How does a protein take hold of a surface that is partly oily and partly charged? That was the problem posed by this site on a DUF3892 domain-containing protein from Micrococcales. Hydrophobic side chains, which favor burial, sat beside an acidic strand, whose polar groups need partners when they give up water.

The target sequence was: MGTKMSIEITHVRYGSTRKTEDEIVRYKWHSNETSESGENDKSSLVAWVEDDGKAYVGSGSGRSQVGVVKPSNAQAYLRTYADGQWNNNLLSLPTF

The binder, a nanobody, began as: DVQLVESGGGLVQPGGSLRLSCAASGRTSSINTMGWFRQAPGKEREFIGAINWSGDAIYYALSEYGRFTISRDNSKNTLYLQMNSLRPEDTAVYYCAASTERSKLFRPRFDYWGQGTLVTVSS

Predicted complex (target, then binder):
């Protein structure tokens, strides 16, 4: 099969009191194709998205895709984007 | 090789709770993921959830209502399944499974299986 499965990220956990994308350390998600759900740390989910995993915040035509931001001097992290522009839709998700 | 032994099954009333245990023994250093499945009579085996042993844990919940919780005890190579608010349709044989593959995002293929423990939910 050449098509990768996709997920919706539903919850975030911050590793500090700062509510920014680079401070998110864990994620909850559910599959868009199956009944599976999971919870992953940042590094494992970053690796999956880098390997062409499709992740989103929201559903339908209004959803934002998740990409990897790679700062030159810091750990890679996840952020949403739409229309070629980064945005902040992960920060609107409930925490767990 | 790797041996898995489930325990804690039995008869429980609807609305009750039950905690299953799965003890791993043998070549346990090769285990990267453990999980739970169940199979009711006449049905296909159903995945409940799994945890990576390394701390980048992945779990999957069978129930949308959050009635089941998977946990582990690192010091005893033991996996647990806490089941609450049990219903007659939860009646099944519950199996522990293990894999030498690390769960990436979705579950790995499980190569080792326990004998199963029967859970019966009935008045």
């Amino acid at each position: 099969m050449g098509t990768k499965m996709s997920i919706e990220i539903t919850h975030v956990r911050y590793g500090s009191t700062r509510k920014t994308e680079d401070e998110i350390v864990r994620y909850k998600w559910h599959s868009n194709e199956t009944s599976e759900s999971g919870e992953n740390d940042k590094s494992s989910l970053v690796a999956w998205v880098e390997d062409d995993g499709k992740a989103y915040v929201g559903s339908g035509s209004g959803r934002s895709q998740v990409g990897v931001v790679k700062p030159s001097n810091a750990q890679a992290y996840l952020r949403t984007y739409a229309d070629g522009q980064w945005n902040n839709n992960l920060l609107s998700l409930p925490t767990f | 090789d790797v041996q898995l032994v489930e325990s804690g099954g039995g008869l429980v009333q609807p609305g009750g709770s039950l905690r299953l245990s799965c003890a791993a023994s043998g070549r346990t250093s090769s285990i990267n993921t453990m999980g739970w499945f169940r199979q009711a009579p006449g049905k296909e085996r159903e995945f409940i959830g799994a945890i990576n042993w390394s701390g980048d844990a992945i779990y999957y919940a069978l129930s949308e209502y959050g009635r089941f919780t998977i946990s582990r005890d690192n010091s005893k190579n033991t996996l647990y399944l806490q089941m609450n608010s049990l219903r007659p349709e939860d009646t099944a044989v519950y199996y522990c499974a293990a894999s030498t593959e690390r769960s990436k995002l979705f579950r790995p293929r499980f190569d080792y299986w326990g004998q199963g423990t029967l859970v019966t939910v009935s008045s």

All structures and binding outcomes here came from computation, and none was measured. Numbering runs sequentially along each chain rather than by an antibody scheme. Each variant was built on, and compared with, the best design so far, called the parent sequence.

## Variant 1: p.Leu105Ser

Leu105, in the binder's CDR3 loop, rested against target Ile7, Trp29, Asn40 and Trp48. With serine there, predicted affinity fell. No reliable binding geometry emerged, probably because a small polar residue could not cover this largely hydrophobic patch.

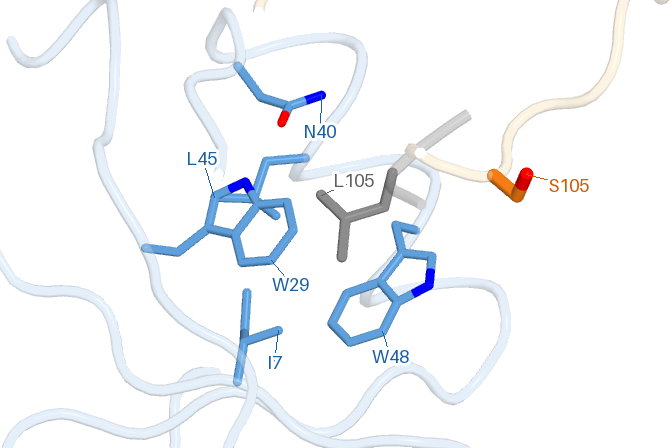
The p.Leu105Ser variant is overlaid on the parent pose, with the old side chain gray, the new one orange, and target Ile7, Trp29 and Trp48 blue. Only one of the repeated predictions is pictured each time, with dashes for its possible hydrogen bonds; some don't hold up in repeat predictions, and the text doesn't count them.

## Variant 2: p.Gly55Leu/p.Asp56Pro/p.Phe106Leu

In CDR2, Gly55 grazed target Arg26, and Asp56 lay near the like-charged target Asp41. In CDR3, Phe106 contacted target Met5, Ile7, Trp29 and Trp48. The combination was computed to be unfavorable, and the binder's placement became uncertain. Lost aromatic surface or a distorted CDR2 could have been responsible.

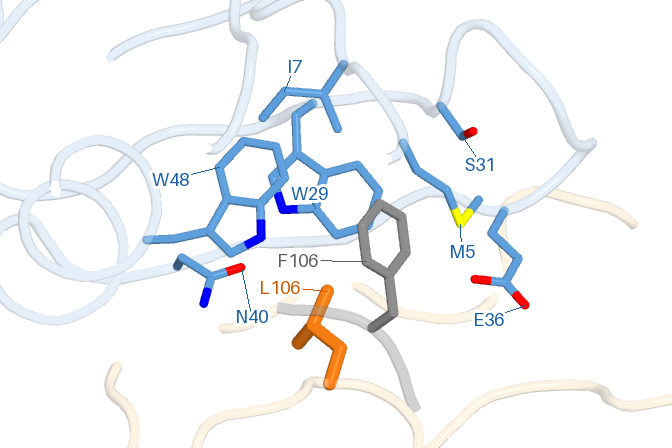
The p.Phe106Leu mutation is overlaid on the parent pose beside target Met5, Ile7, Trp29 and Trp48.

## Variant 3: p.Ala57Leu

Ala57 of CDR2 lightly touched target Arg26, Glu39 and Asn40. Leucine lowered predicted affinity and left no dependable model of the complex. A larger hydrophobic group may have fitted poorly among these polar neighbors.

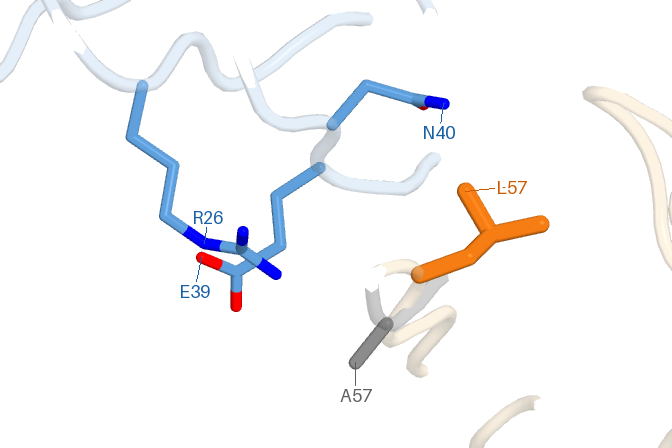
The p.Ala57Leu mutation appears with target Arg26, Glu39 and Asn40.

## Variant 4: p.Ile58Phe/p.Leu105Asp/p.Arg107Tyr

Binder Ile58, in CDR2, brushed target Gly38 and Glu39. In CDR3, Leu105 occupied the hydrophobic patch and Arg107 formed a salt bridge with target Glu36. Predicted affinity fell, with no clear docking arrangement. Putting a carboxylate against tryptophans and removing a charge pair were both plausible costs.

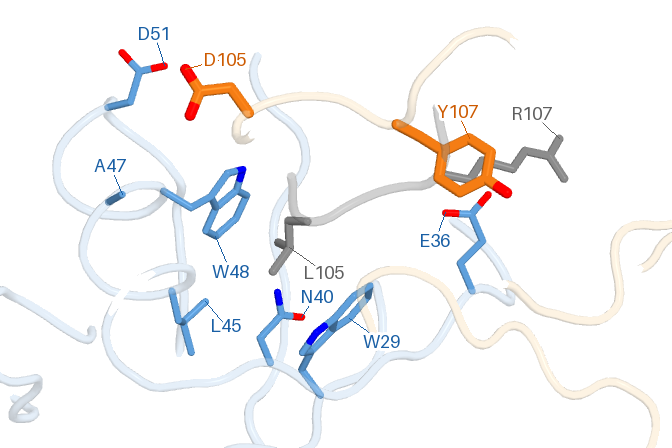
Mutations p.Leu105Asp/p.Arg107Tyr are overlaid on the parent pose near target Trp29, Glu36 and Trp48.

## Variant 5: p.Leu105Phe

The CDR3 leucine lying against target Ile7, Trp29, Asn40 and Trp48 now became aromatic. Predicted affinity rose, and this variant became the parent sequence.

Phe105 kept those partners and also reached target Leu45. Elsewhere, binder Phe47, Asp56 and Ile58 gained packing against target Glu36, Asp41 and Glu39, respectively. The broad ring probably filled the patch more completely, a reading consistent with the losses in the serine and aspartate variants.

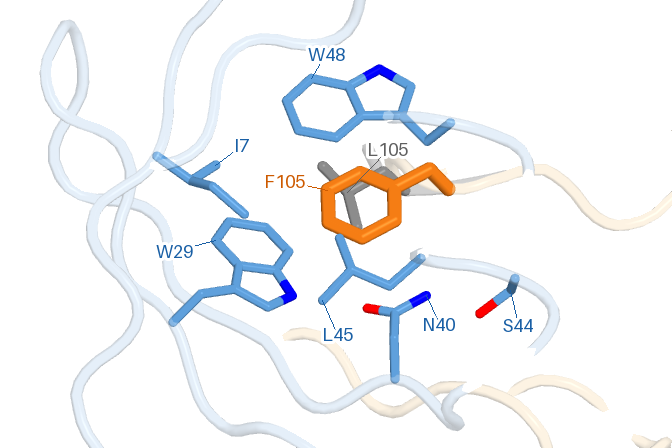
The p.Leu105Phe mutation is shown among target Ile7, Trp29, Asn40, Leu45 and Trp48.

## Variant 6: p.Ser30Ile

Ser30, in CDR1, had no persistent contact with the target. Isoleucine made predicted affinity fall sharply, and the binder could no longer be placed reliably. The contacts did not explain this loss.

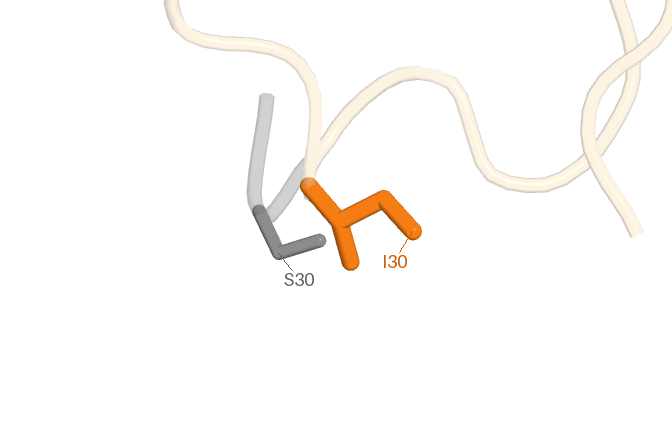
The p.Ser30Ile mutation is shown with no target residue close enough to draw.

## Variant 7: p.Ser30Ile/p.Trp53Arg/p.Ser103Pro

The same CDR1 mutation came with changes at Trp53 in CDR2 and Ser103 in CDR3, which also lacked steady target partners. The set was computed to be strongly unfavorable and gave no trustworthy complex. Since p.Ser30Ile had done similar damage alone, little could be inferred about its companions.

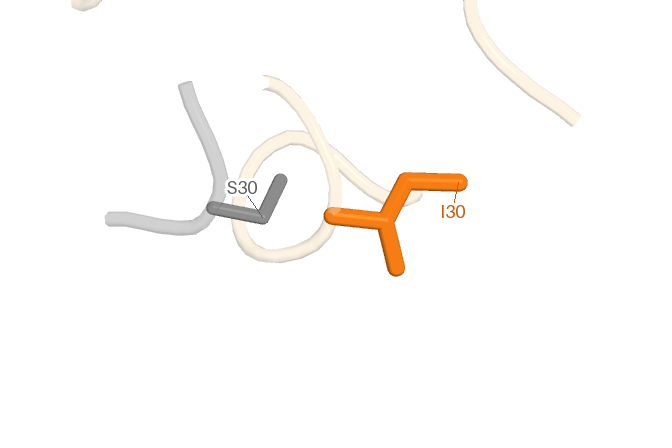
This variant's p.Ser30Ile mutation appears without any nearby target residue.

## Variant 8: p.Tyr59Ser

Tyr59 of CDR2 made only glancing contact with target Trp29, Ser37 and Gly38. Predicted affinity fell steeply with serine, and the binding geometry became uncertain. The ring may have shielded the rim of the hydrophobic patch or supported the binder's own loops.

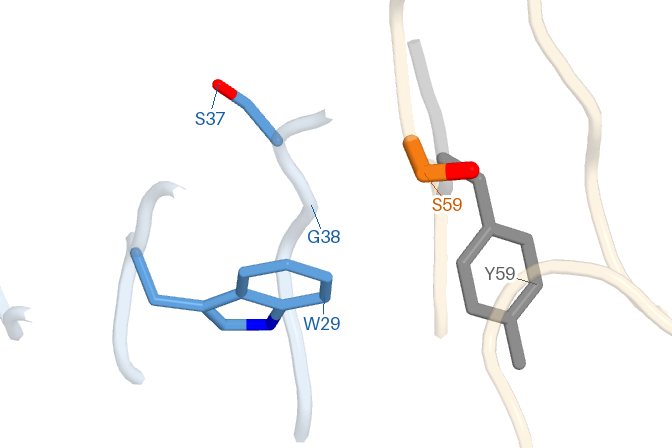
The p.Tyr59Ser variant is overlaid on the parent pose beside target Trp29, Ser37 and Gly38.

## Variant 9: p.Ser29Phe/p.Ala57Met/p.Ile58Thr

Ser29 of CDR1 had no regular partner, while binder Ala57 skimmed target Arg26, Glu39 and Asn40. Binder Ile58 leaned on target Glu39, and their backbones shared a hydrogen bond. Together, the mutations lowered predicted affinity.

Phe29 remained unengaged, and Met57 added a faint contact with target Ser44. Thr58 kept the backbone bond and hydrogen-bonded to target Arg26, but lost the packing. Binder Phe47 and Arg107 also stopped packing against target Glu36, and binder Leu62 lost its backbone bond to target Ser35. The new hydrogen bond apparently did not repay these losses.

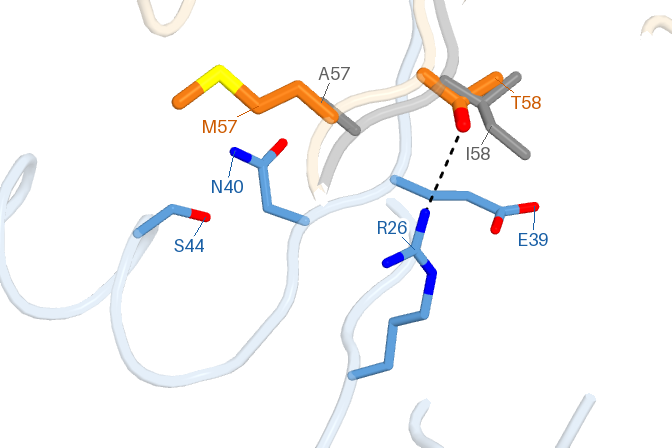
Mutations p.Ala57Met/p.Ile58Thr appear with target Arg26, Glu39, Asn40 and Ser44.

## Variant 10: p.Arg102Pro

Arg102, in CDR3, made no lasting target contact. Predicted affinity was essentially unchanged, so the parent sequence was retained. Proline found no partner either, and a hydrogen bond from binder Tyr65 to target Lys28 disappeared, suggesting that neither this bond nor the arginine contributed much.

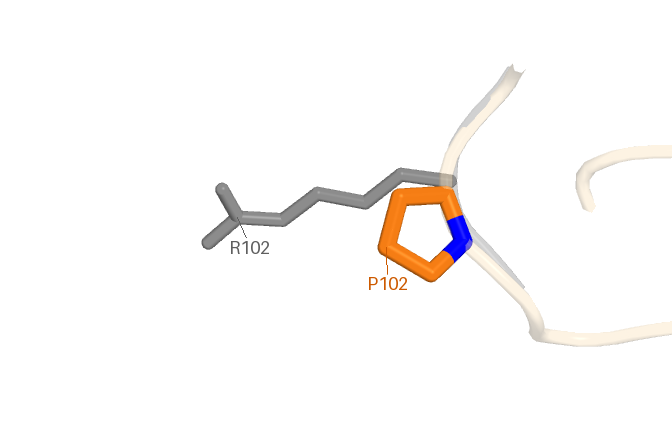
The p.Arg102Pro mutation is shown with no target residue in range.

## Variant 11: p.Arg107Asn

Binder Arg107 both lay against target Glu36 and formed a salt bridge with it. Asparagine was computed to be highly unfavorable. No convincing complex remained, probably because a short, neutral amide supplied neither the reach nor the charge of arginine.

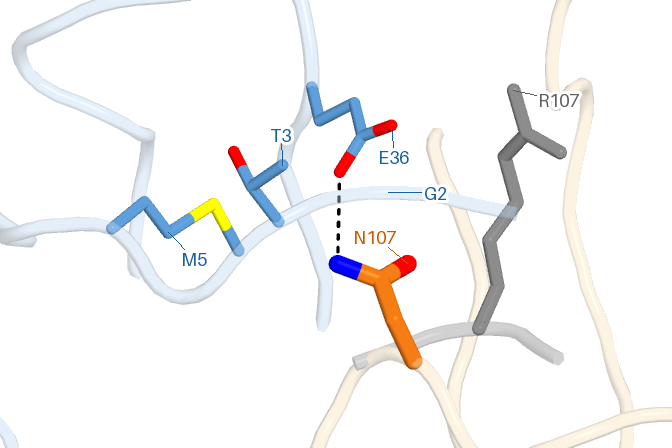
The p.Arg107Asn mutation appears with target Gly2, Thr3, Met5 and Glu36.

## Variant 12: p.Gly55Ala

In the current parent sequence, the backbone of Gly55 hydrogen-bonded to target Arg26. Adding a methyl group reduced predicted affinity.

Ala55 lost that bond and only grazed target Asn40, Asp41 and Ser44. Binder Asp56 gained a salt bridge with target Arg26 but lost its backbone bond to target Asp41, while binder Tyr60 lost packing against target Ser37 and Gly38. Glycine's small size or backbone freedom may have let CDR2 sit closely along the strand.

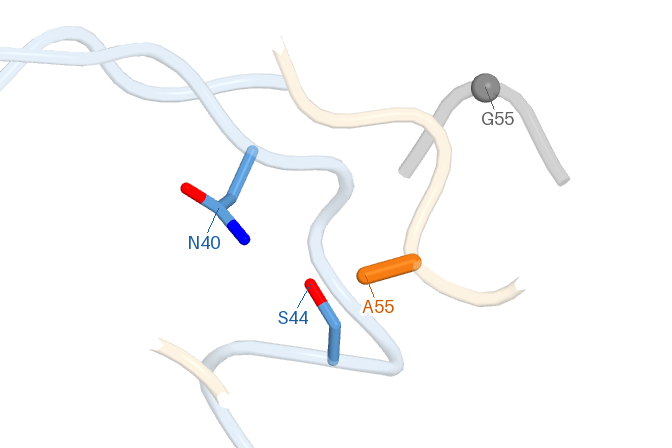
For p.Gly55Ala, the parent binder is overlaid on the new pose near target Asn40 and Ser44.

## Variant 13: p.Tyr59Met/p.Phe106Gly/p.Arg107Lys

Binder Tyr59 bordered target Trp29, binder Phe106 covered the hydrophobic patch, and binder Arg107 paired with target Glu36. Replacing all three caused a large fall in predicted affinity and left the complex poorly defined. Lysine preserved the charge, so removing the Phe106 ring was a likely contributor, though its effect was not isolated.

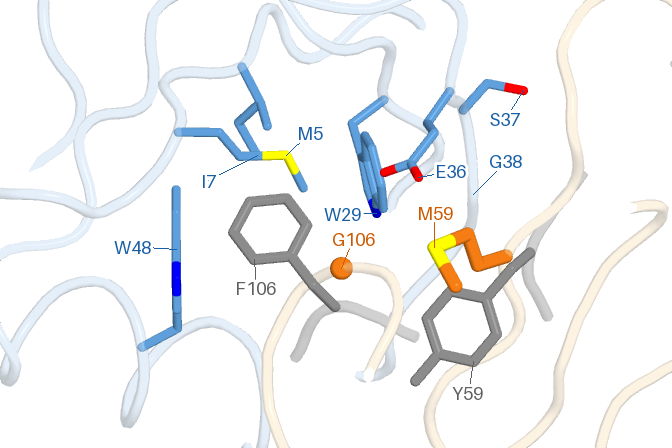
Mutations p.Tyr59Met/p.Phe106Gly appear with target Met5, Ile7, Trp29, Ser37 and Trp48.

## Variant 14: p.Asn32Tyr/p.Trp53Arg/p.Ser103Pro

These positions, one in each CDR, all lacked steady target contacts. The combination was computed to be favorable and joined Phe105 in the parent sequence.

The new residues made no steady contacts either, and binder Asp56 lost packing against target Asp41, so the interface offered no explanation. Altered loop shape was one possibility. Because p.Trp53Arg/p.Ser103Pro had also appeared in variant 7, this result pointed further toward p.Ser30Ile as the trouble there.

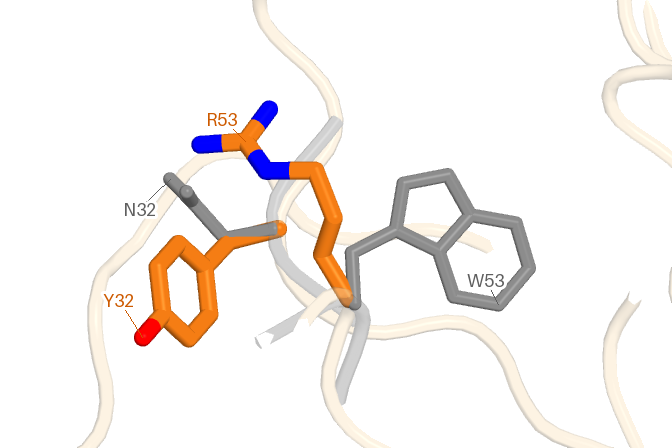
Mutations p.Asn32Tyr/p.Trp53Arg are shown with no target residue near enough to include.

## Variant 15: p.Gly55Ala/p.Asp56Gly/p.Ile58Val

These CDR2 residues used their backbones to hydrogen-bond with target Arg26, Asp41 and Glu39, respectively, and Ile58 also packed against its partner. Predicted affinity fell markedly.

Those bonds all survived, and the repulsion between the aspartates was gone, but Val58 no longer packed against target Glu39. Reduced packing and a more flexible loop may have outweighed the electrostatic relief.

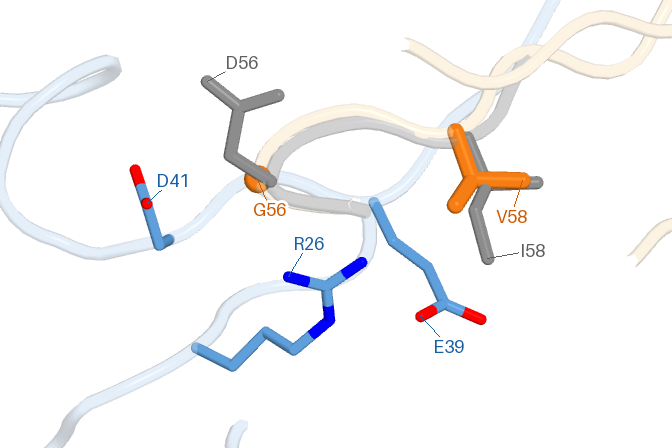
Mutations p.Asp56Gly/p.Ile58Val appear beside target Arg26, Glu39 and Asp41.

## Variant 16: p.Asn52Thr

Asn52, in CDR2, had no consistent target partner. With threonine, predicted affinity rose substantially, and the mutation entered the parent sequence.

Thr52 made no steady contact itself. However, binder Asp56 regained packing against target Asp41 without the close approach of their charges, and the backbone of binder Phe105 gained a hydrogen bond to target Asn40. The branched threonine probably acted indirectly, by adjusting how the loops sat.

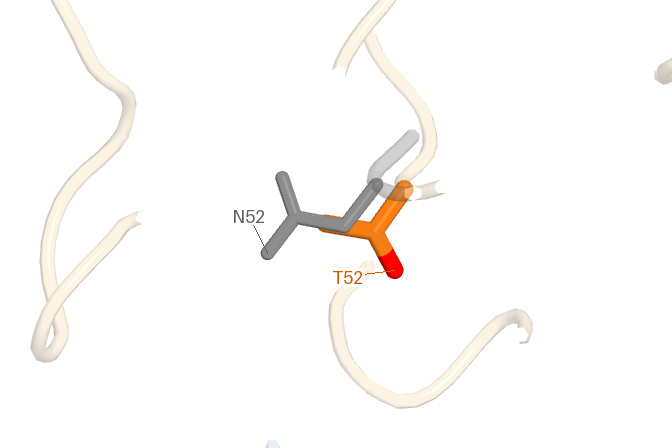
The p.Asn52Thr mutation appears without neighboring target residues.

## Variant 17: p.Gly55Val/p.Ala57Val/p.Arg107Tyr

Binder Gly55 hydrogen-bonded to target Arg26, binder Ala57 brushed the acidic strand, and binder Arg107 held the salt bridge to target Glu36. The changes were computed to be very unfavorable, and no reliable orientation was found. Crowding in CDR2 and loss of the charge pair would both fit the earlier single mutations.

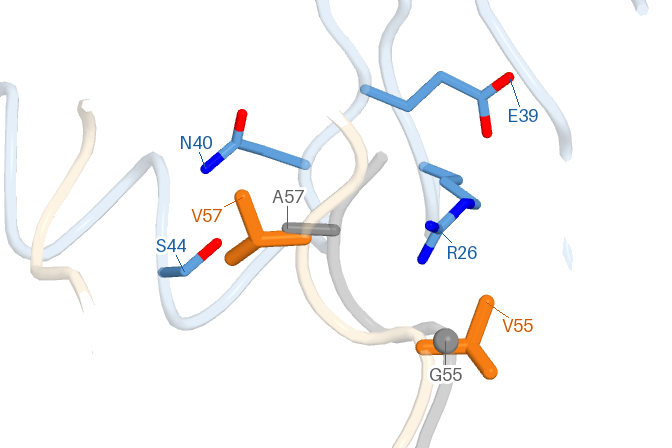
Mutations p.Gly55Val/p.Ala57Val appear with target Arg26, Glu39, Asn40 and Ser44.

## What the predictions favored

The best design was variant 16, carrying p.Asn32Tyr/p.Asn52Thr/p.Trp53Arg/p.Ser103Pro/p.Leu105Phe. Its predicted affinity was far above that of the starting nanobody, and its interface was modelled with confidence.

Its sequence was: DVQLVESGGGLVQPGGSLRLSCAASGRTSSIYTMGWFRQAPGKEREFIGAITRSGDAIYYALSEYGRFTISRDNSKNTLYLQMNSLRPEDTAVYYCAASTERPKFFRPRFDYWGQGTLVTVSS

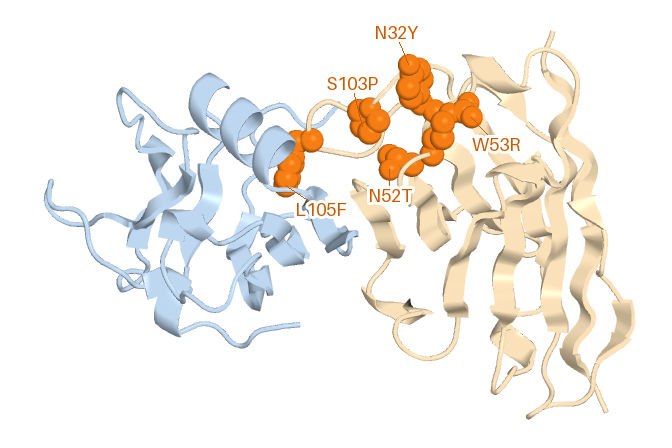
The final complex shows the target in pale blue, the binder in pale orange and the mutated side chains as orange spheres.

For the hydrophobic patch around target Ile7, Trp29 and Trp48, the predictions favored aromatic rings: binder Phe105 and Phe106, with Tyr59 alongside. Next to them, they favored a long, positive side chain, binder Arg107, which met target Glu36 together with framework Phe47.

Along the polar stretch, they favored backbone pairing, with binder Asp56, Ile58, Tyr60 and Leu62 bonded to target Asp41, Glu39, Ser37 and Ser35, respectively. That fit went with glycine at binder position 55, alanine at 57, isoleucine packing at 58 and, off the contact surface, threonine at 52.

The predictions argued against small polar residues at binder positions 59 and 105, added bulk at 55 or 57, a neutral residue at 107 and isoleucine at 30. They also warned against trading packing and backbone pairing for an isolated hydrogen bond or salt bridge.